Antibody Fv variants against PrgN

The target is the Enterococcus replication control protein PrgN: MTINTYVYPHPINVFVIRDLGVSLDRLCELYGFKQSTVASWIHRDRRIESLPVSFIHSLSLASSRSMNTVYSRLLALQDEYDKQLEKNKKKEKERLEDVAEAIPLKETLD

The starting Fv, numbered sequentially along each chain, is: VH: QVQLQESGPGLVKPSETLSLTCTVSGFSSIYFAWHWVRQAPGKGLEWLGVINFFGFTNYNTPFTSRLTISVDTSKNQFSLKLSSVTAADTAVYYCARSFDDIMDHWGQGTLVTVSS VL: EIVLTQSPDFQSVTPKEKVTITCRASQSVGSYLHWYQQKPDQSPKLLIKHASTLLSGIPSRFSGSGSGTDFTLTINSLEAEDAATYYCQQVFYTPLTFGQGTKLEIK

The two are predicted to dock like this:
């Protein structure tokens, strides 16, 4: 059985690759960001609300959109990302319940 | 004060490449983006793609393999190339300028007919 | 891709009547919806940006409302010059998409 290891991309990746159509390298080079710094944000699931304003401004310039439009788009992508993570968490909980006879656990998302 | 004008051949043979240029007069800025939109006769508007001052492009999904949008900032021009055309590509082609995806300036449009 | 469904597709109307055109998005686009007017053999003309903001020079009889998935363009007292096709456009998601259009005719 093949396990699908594909993970829904971080909002930064979706915006840069899909919405802008450029590589992260090119974006970082043009606007003076270290690619390693931005990659670290992505790897550690940094929240969109905590991104530097200067990075949001760079995306605004690159997309010809206002900073509000860019931020709103990134927040929408984050919501989709969070929903996928909750879907994956739910599947794992159901697998563990199938193996264990024991106590039904109801985990609420708060 | 900004004016956009499409130019290019009005007739293109099937399987060949449709090539258009939009010439921009008046004020230009690194904040603007430049779109191509088309409209088949009697049909609605179809967004093709966008390019910004820095050459960043985004294409509508059905066109990703056939469409190239490019910009020549020294001539205040941006262009469209659509390869492997068929009769379904017959349309009026518009260029438009935007900021924040507000396309408030449009060219007059140019009809391109794909016919043998 | 976001599908915008306009209603009606076609409407024949008497001058001075109120006209309402709706646009429904397949998922929420917030307020990032624009309205265009296109007269025969002309390019589209932007009427309303961001659901409800009238562009400079557009007559006040035009108005827009809505957010999320349901949007409305209203012409409060139709004039003969308003005979045209009207399009909604969403700009929140890539690719940008237009509604199928609503054609208004006089009489």
């Amino acid at each position: 059985m093949t396990i699908n290891t594909y993970v829904y991309p971080h909002p930064i990746n979706v915006f840069v690759i899909r919405d802008l159509g450029v590589s992260l390298d090119r974006l970082c080079e043009l606007y003076g960001f270290k690619q390693s710094t931005v990659a670290s944000w992505i790897h550690r699931d940094r929240r969109i609300e905590s991104l530097p304003v200067s990075f949001i401004h760079s995306l605004s310039l690159a997309s010809s959109r206002s900073m509000n439009t860019v931020y709103s788009r990134l927040l929408a992508l984050q919501d989709e990302y969070d929903k996928q993570l909750e879907k994956n968490k739910k599947k794992e909980k159901e697998r563990l319940e199938d193996v264990a006879e024991a106590i039904p656990l109801k985990e609420t998302l708060d | 004060q900004v004016q956009l004008q499409e130019s290019g051949p009005g007739l293109v043979k099937p399987s060949e490449t449709l090539s258009l240029t939009c010439t921009v007069s008046g004020f230009s800025s690194i904040y603007f983006a430049w779109h191509w939109v088309r409209q088949a006769p009697g049909k609605g508007l179809e967004w093709l793609g966008v390019i910004n001052f820095f050459g960043f492009t985004n294409y509508n999904t059905p066109f990703t393999s056939r469409l190239t949008i490019s910009v020549d900032t020294s001539k205040n021009q941006f262009s469209l190339k659509l390869s492997s055309v068929t009769a379904a590509d017959t349309a009026v082609y518009y260029c438009a300028r935007s900021f924040d995806d507000i396309m408030d300036h449009w060219g007059q449009g140019t009809l391109v007919t794909v016919s043998s | 891709e976001i599908v915008l469904t306009q209603s009606p597709d076609f409407q024949s109307v008497t001058p001075k009547e109120k006209v309402t055109i709706t646009c429904r998005a397949s998922q929420s686009v917030g307020s990032y919806l624009h309205w265009y007017q296109q007269k025969p053999d002309q390019s589209p003309k932007l009427l309303i940006k961001h659901a409800s903001t009238l562009l400079s020079g557009i007559p006040s009889r035009f108005s827009g409302s809505g957010s999320g998935t349901d949007f409305t363009l209203t012409i409060n007292s139709l004039e003969a010059e308003d005979a045209a096709t009207y399009y909604c456009q969403q700009v929140f998601y890539t690719p940008l998409t237009f509604g199928q259009g609503t054609k208004l005719e006089i009489k």

All structures here are predicted, and every binding outcome is computed from them rather than measured.

What does VH Gly55Asn + Asp100Ser do, given that Gly55 has no stable contact while Asp100 hydrogen-bonds to target Ser64, Ser66 and Thr69? The step is predicted to be neutral, so the starting design remains the current lead. VH Ser100 only rests against target Ser66, but new hydrogen bonds, including one from VH Asp101 to target Thr69, may compensate.

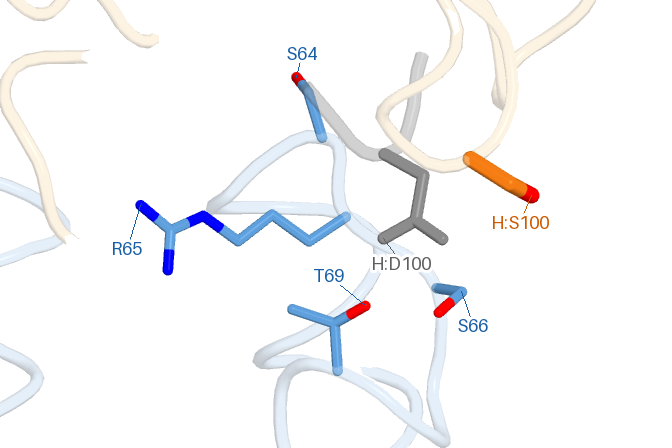
VH Asp100Ser, with the old side chain gray, the new one orange, and target Ser64, Arg65, Ser66 and Thr69 blue. These views use one predicted model apiece and draw its polar contacts as dashes; only those that persist from model to model count as bonds in the text.

VH Phe56 nestles against target Val22, Arg26, Leu30 and Ala62. How does VH Phe56His fare? Predicted binding is reduced. The variant cannot be placed reliably, but a smaller, more polar ring probably suits this largely hydrophobic patch less well.

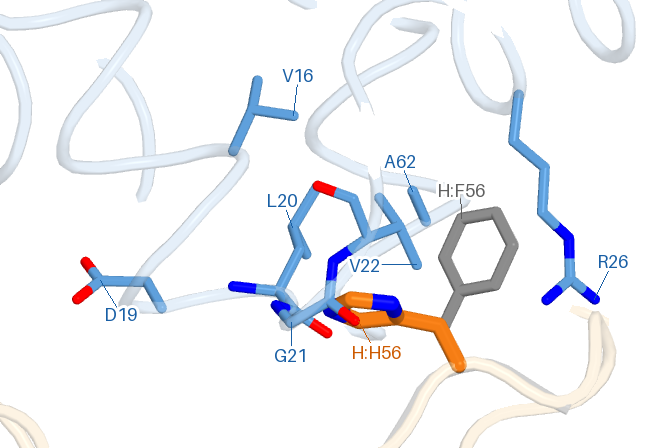
VH Phe56His laid onto the earlier pose, near target Val22, Arg26 and Ala62.

What about VH Asn58Lys + Phe99His, where Asn58 hydrogen-bonds to the backbone of target Asp19 and Phe99 lies along target Ser64, Arg65 and Ser66? The pair is predicted to be deleterious. Its modelled position is uncertain, and neither substitution can be blamed alone.

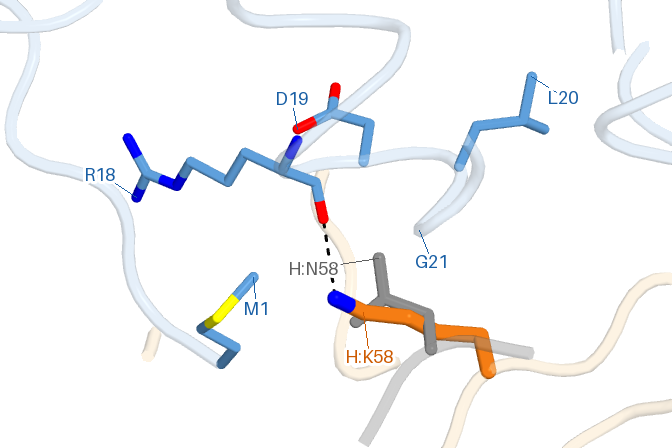
VH Asn58Lys near target Arg18, Asp19 and Leu20.

VH Asn58Asp + Asp100Leu alters the hydrogen-bonding partners of target Asp19, Ser66 and Thr69. What follows? Predicted binding is reduced, with no dependable picture of the contacts. Aspartate may be a poorer backbone partner, and a leucine side chain cannot hydrogen-bond, so either could contribute.

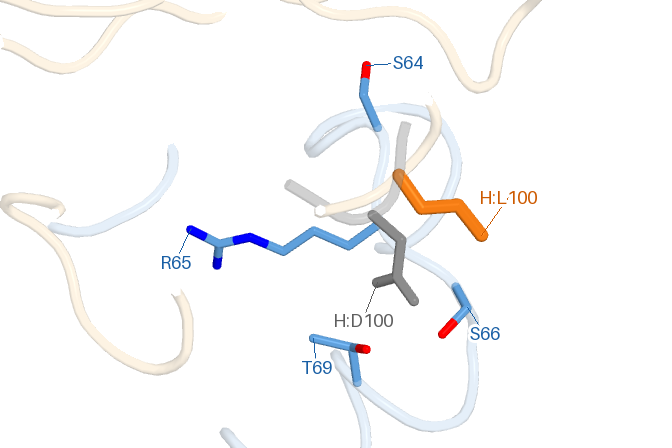
VH Asp100Leu laid onto the earlier pose, near target Ser66 and Thr69.

How does VH Thr57Ser + Asp100Glu compare, when Thr57 only grazes target Leu20 and Gly21 and Asp100 bonds to target Ser66 and Thr69? Predicted binding is essentially unchanged. The longer VH Glu100 touches target Ser66 without the old hydrogen bonds, a loss perhaps offset as VH Asp101 bonds to target Thr69 and the VL Phe92 backbone to target Arg65.

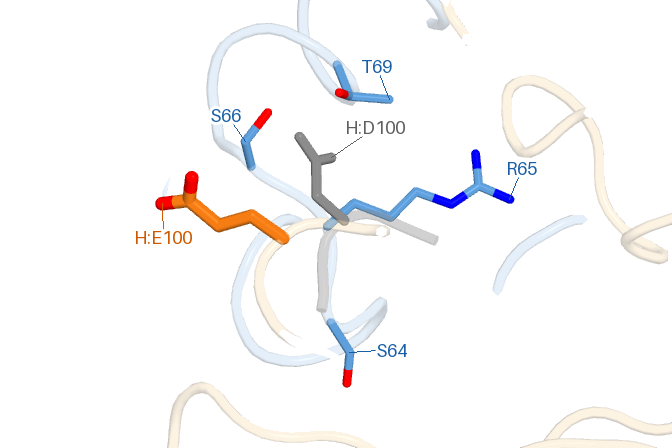
VH Asp100Glu beside target Arg65, Ser66 and Thr69.

VH Phe32 bonds through its backbone to target Ser64, in the loop that VH Phe99 covers. What happens when VH Phe32Gly + Phe99Ser removes both rings? The predicted effect is neutral. VH Gly32 just brushes target Ser64 and VH Ser99 has no lasting contact, while VH Phe54 gains target Tyr31 and VL Tyr32 gains target Ser72. These contacts may balance the losses.

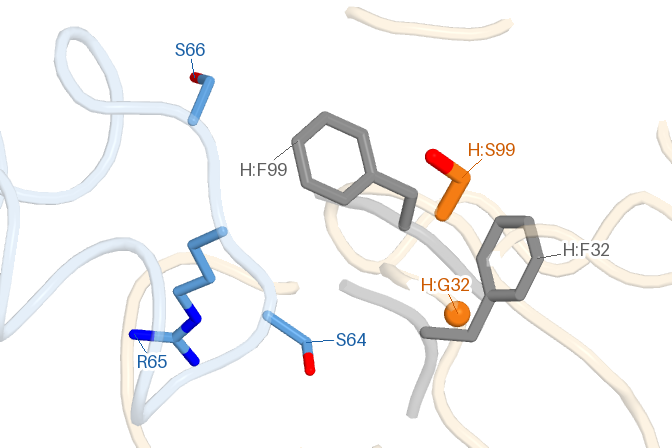
VH Phe32Gly + Phe99Ser near target Ser64, Arg65 and Ser66.

What does VH Asp100Gln do alone, replacing the charged partner of target Ser66 and Thr69 with an amide? It is predicted to be neutral. VH Gln100 leans on target Arg65 and Ser66, and VH Asp101 trades its salt bridge with target Arg65 for a hydrogen bond to target Thr69. The charge at VH position 100 seems dispensable.

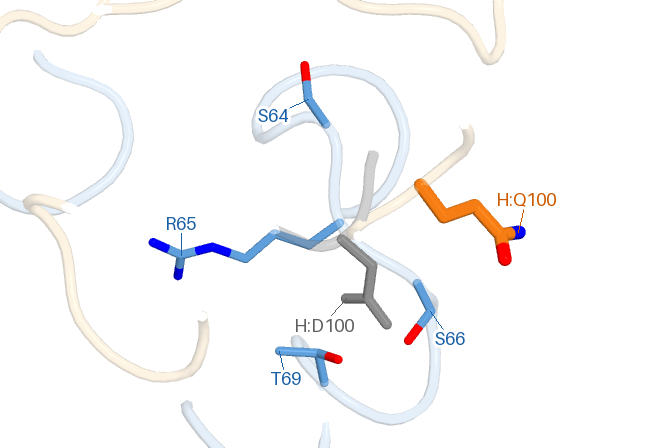
VH Asp100Gln beside target Arg65, Ser66 and Thr69.

VH Asn52 hydrogen-bonds to the backbone of target Ala62, close to the loop held by VH Asp100. What comes of VH Asn52Tyr + Asp100Leu? Predicted binding is greatly reduced. No trustworthy arrangement emerges, and this step alone cannot separate the two substitutions.

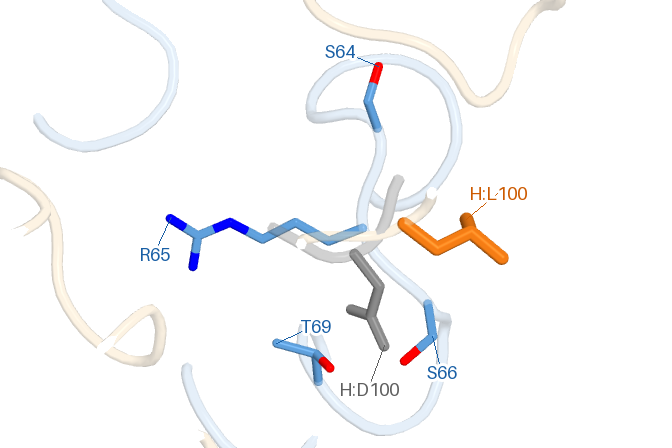
VH Asp100Leu near target Ser64, Ser66 and Thr69.

What is the effect of VH Ala33Leu + VL Phe92Lys, where the alanine skims target Ser64 and the phenylalanine lies against target Arg73? It is predicted to be strongly deleterious. The contacts are uncertain, though leucine might crowd the target loop and lysine might repel the arginine.

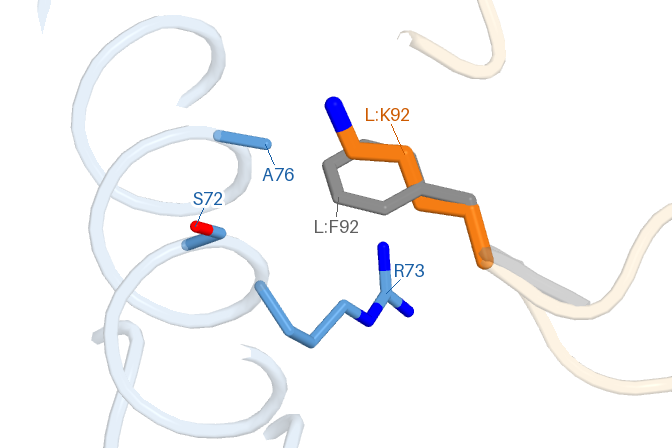
VL Phe92Lys laid onto the earlier pose, near target Ser72, Arg73 and Ala76.

VH Tyr31 rests on target Leu61, and VH Asp100 bonds to target Ser66 and Thr69. How does VH Tyr31Phe + Asp100Asn turn out? Predicted binding is reduced. Both substitutions are chemically modest, and there is no reliable structure to explain the decline.

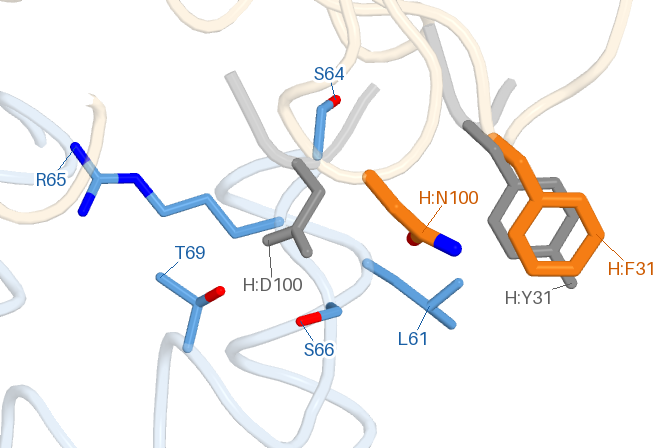
VH Tyr31Phe + Asp100Asn near target Leu61, Ser66 and Thr69.

What about VH Phe56Tyr + VL Thr94Tyr, with the phenylalanine against target Val22 and Leu30 and the threonine lightly touching target Arg18 and Asp19? This step is predicted to be deleterious, leaving the starting design as the current lead. Placement is doubtful, but a hydroxyl in the hydrophobic patch or extra bulk at VL position 94 could be responsible.

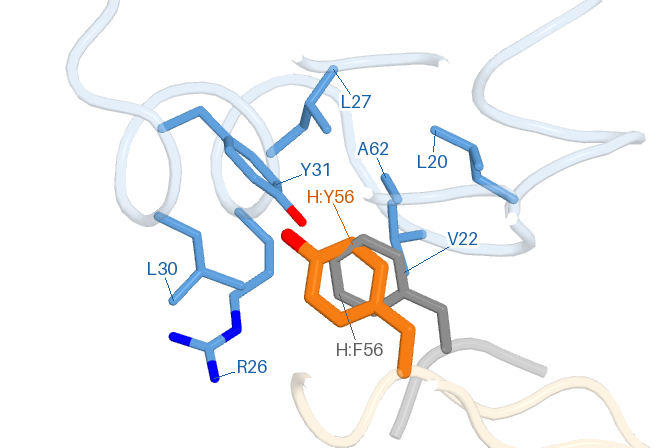
VH Phe56Tyr among target Val22, Arg26, Leu30 and Ala62.

What does VH Asn52Tyr do by itself, replacing the residue bonded to the backbone of target Ala62? Predicted binding is greatly improved, and this variant becomes the current lead. VH Tyr52 settles against target Leu20 and Ser63, probably filling space that asparagine leaves open. The VH Ala33 backbone also bonds to target Ser64, and VH Asp101 adds a salt bridge to target Arg73. The earlier loss with VH Asn52Tyr + Asp100Leu therefore points to the leucine.

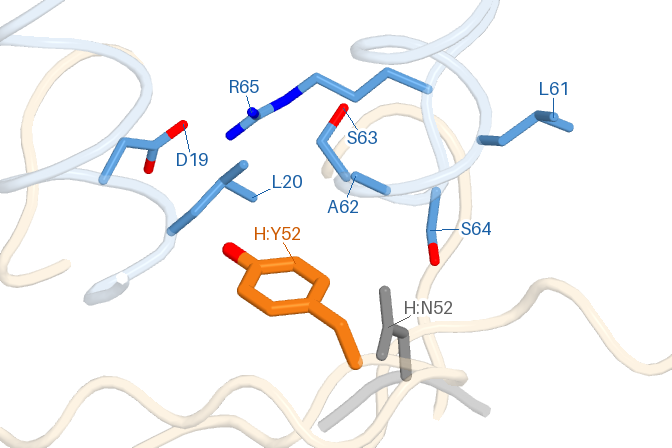
VH Asn52Tyr near target Leu20, Ala62 and Ser63.

VH Ser98 grazes target Ser64, and VL Gly30 has no regular partner. How does adding VH Ser98His + VL Gly30Ser work out? The pair is predicted to be beneficial and is carried forward. The histidine brushes target Ser63 to Arg65, and the serine brushes target Ala76 and Glu80. The gain may be indirect: VH Tyr52 now bonds to target Asp19 and VL Tyr32 engages target Arg73 and Ala76, although VH Phe99 loses some loop contact.

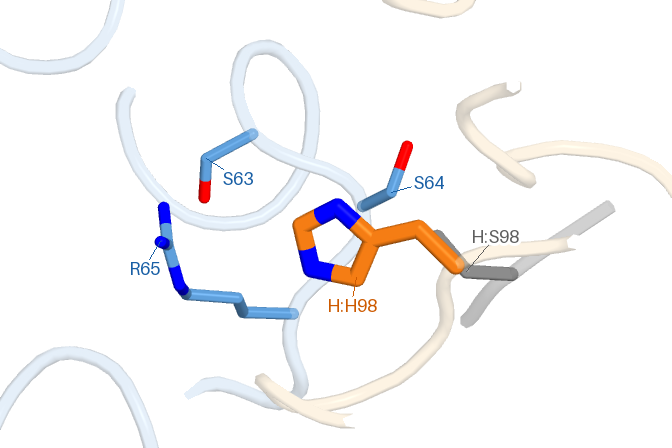
VH Ser98His beside target Ser63, Ser64 and Arg65.

Does VH Thr57Val matter, at a residue on the fringe of target Leu20 and Gly21? Predicted binding is about the same, so threonine stays. Valine makes the same faint contacts, suggesting that the hydroxyl contributes little.

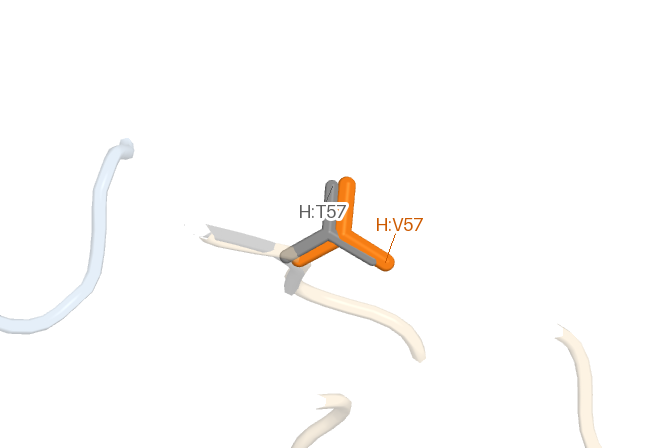
VH Thr57Val, with no target residue close enough to draw.

What follows from VH Phe53Pro + VL Leu96Tyr, where the phenylalanine scarcely reaches target Ser64 and the leucine has no stable contact? Predicted binding is improved, and both substitutions join the current lead. VH Pro53 fits against target Ser64, while VL Tyr96 hydrogen-bonds to target Asp19 and Arg65. Closer loop packing, a hydroxyl that reaches charged partners, or both may account for the gain.

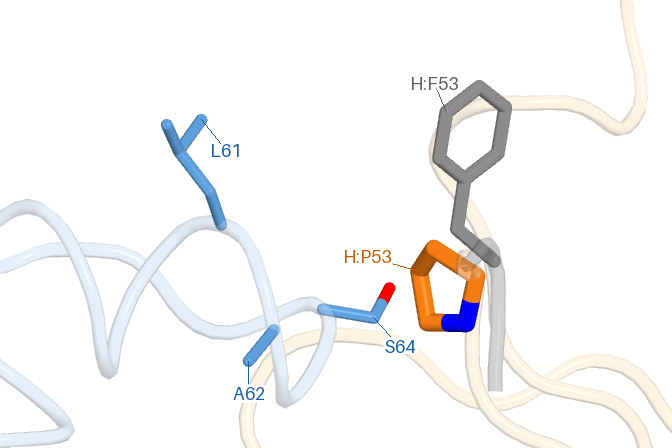
VH Phe53Pro near target Leu61, Ala62 and Ser64.

VH Asp101 touches target Thr69 and forms salt bridges with target Arg65 and Arg73. What does VH Asp101Glu change? It is predicted to be neutral and is not kept. Glutamate preserves these contacts, so charge plausibly matters more here than length.

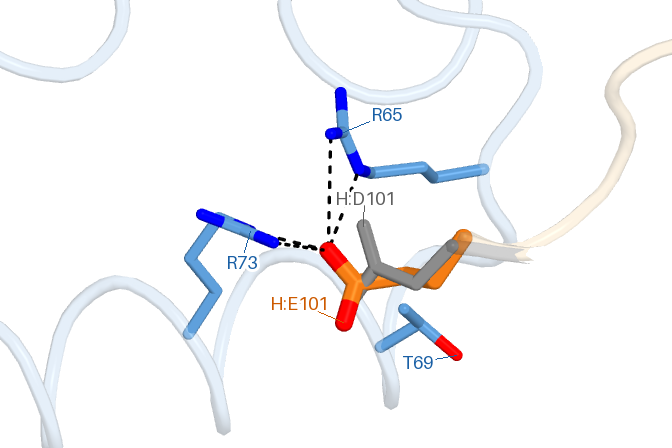
VH Asp101Glu among target Arg65, Thr69 and Arg73.

How does VH Tyr52Lys + VL Phe92Ser fare, when the tyrosine engages target Asp19, Leu20 and Ser63, and the phenylalanine target Arg73, Ala76, Leu77 and Glu80? Predicted binding is sharply reduced, and the current lead stands. The Fv shifts, with VH Lys52 bonding to the backbone of target Ala62 and the VL Ser92 backbone to target Arg65. Lost aromatic packing is a likely cause, though the share of each substitution is unknown.

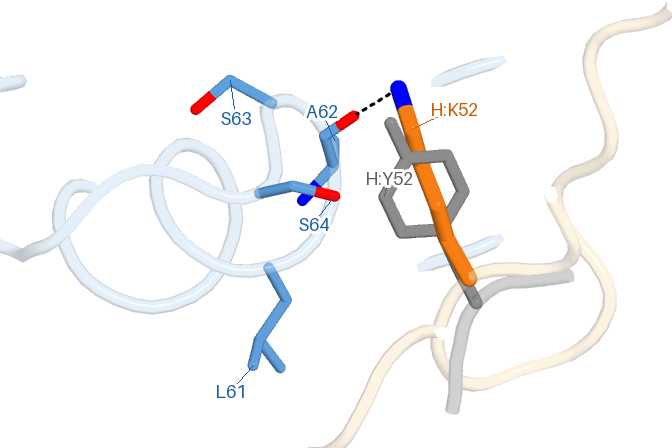
VH Tyr52Lys near target Ala62, Ser63 and Ser64, with the old binder laid onto the new pose.

The top-ranked design carries VH Asn52Tyr + Phe53Pro + Ser98His and VL Gly30Ser + Leu96Tyr, and its predicted binding is greatly improved over the start. Its sequence is: VH: QVQLQESGPGLVKPSETLSLTCTVSGFSSIYFAWHWVRQAPGKGLEWLGVIYPFGFTNYNTPFTSRLTISVDTSKNQFSLKLSSVTAADTAVYYCARHFDDIMDHWGQGTLVTVSS VL: EIVLTQSPDFQSVTPKEKVTITCRASQSVSSYLHWYQQKPDQSPKLLIKHASTLLSGIPSRFSGSGSGTDFTLTINSLEAEDAATYYCQQVFYTPYTFGQGTKLEIK

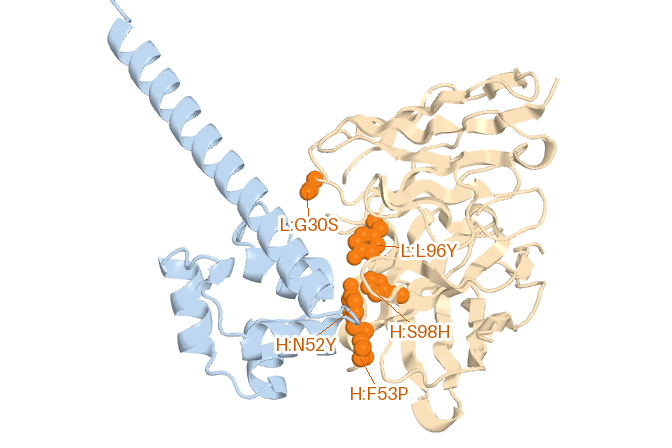
The final complex, with the target pale blue, the binder pale orange and side chains that differ from the start as orange spheres.

Against PrgN, the predictions favor aromatic packing around a hydrogen-bonded grip on the target loop from Ser64 to Ser66. The clearest preferences are tyrosine at VH 52, against target Asp19, Leu20 and Ser63, and phenylalanine at VH 56, against target Val22 and Leu30. An acidic residue at VH 101 pairs with target Arg65 and Arg73, while VL Phe92 covers the target helix around Ala76 and Leu77. VH Pro53 with VL Tyr96, and VH His98 with VL Ser30, are supported only as pairs.

VH 100 accepts several polar side chains, and VH 57 tolerates small replacements. The predictions disfavor leucine at VH 100 and histidine at VH 56. With less certainty, because the evidence comes from paired substitutions, they also argue against added bulk at VH 33, a charge at VH 58, and removing the rings at VH 52 and VL 92.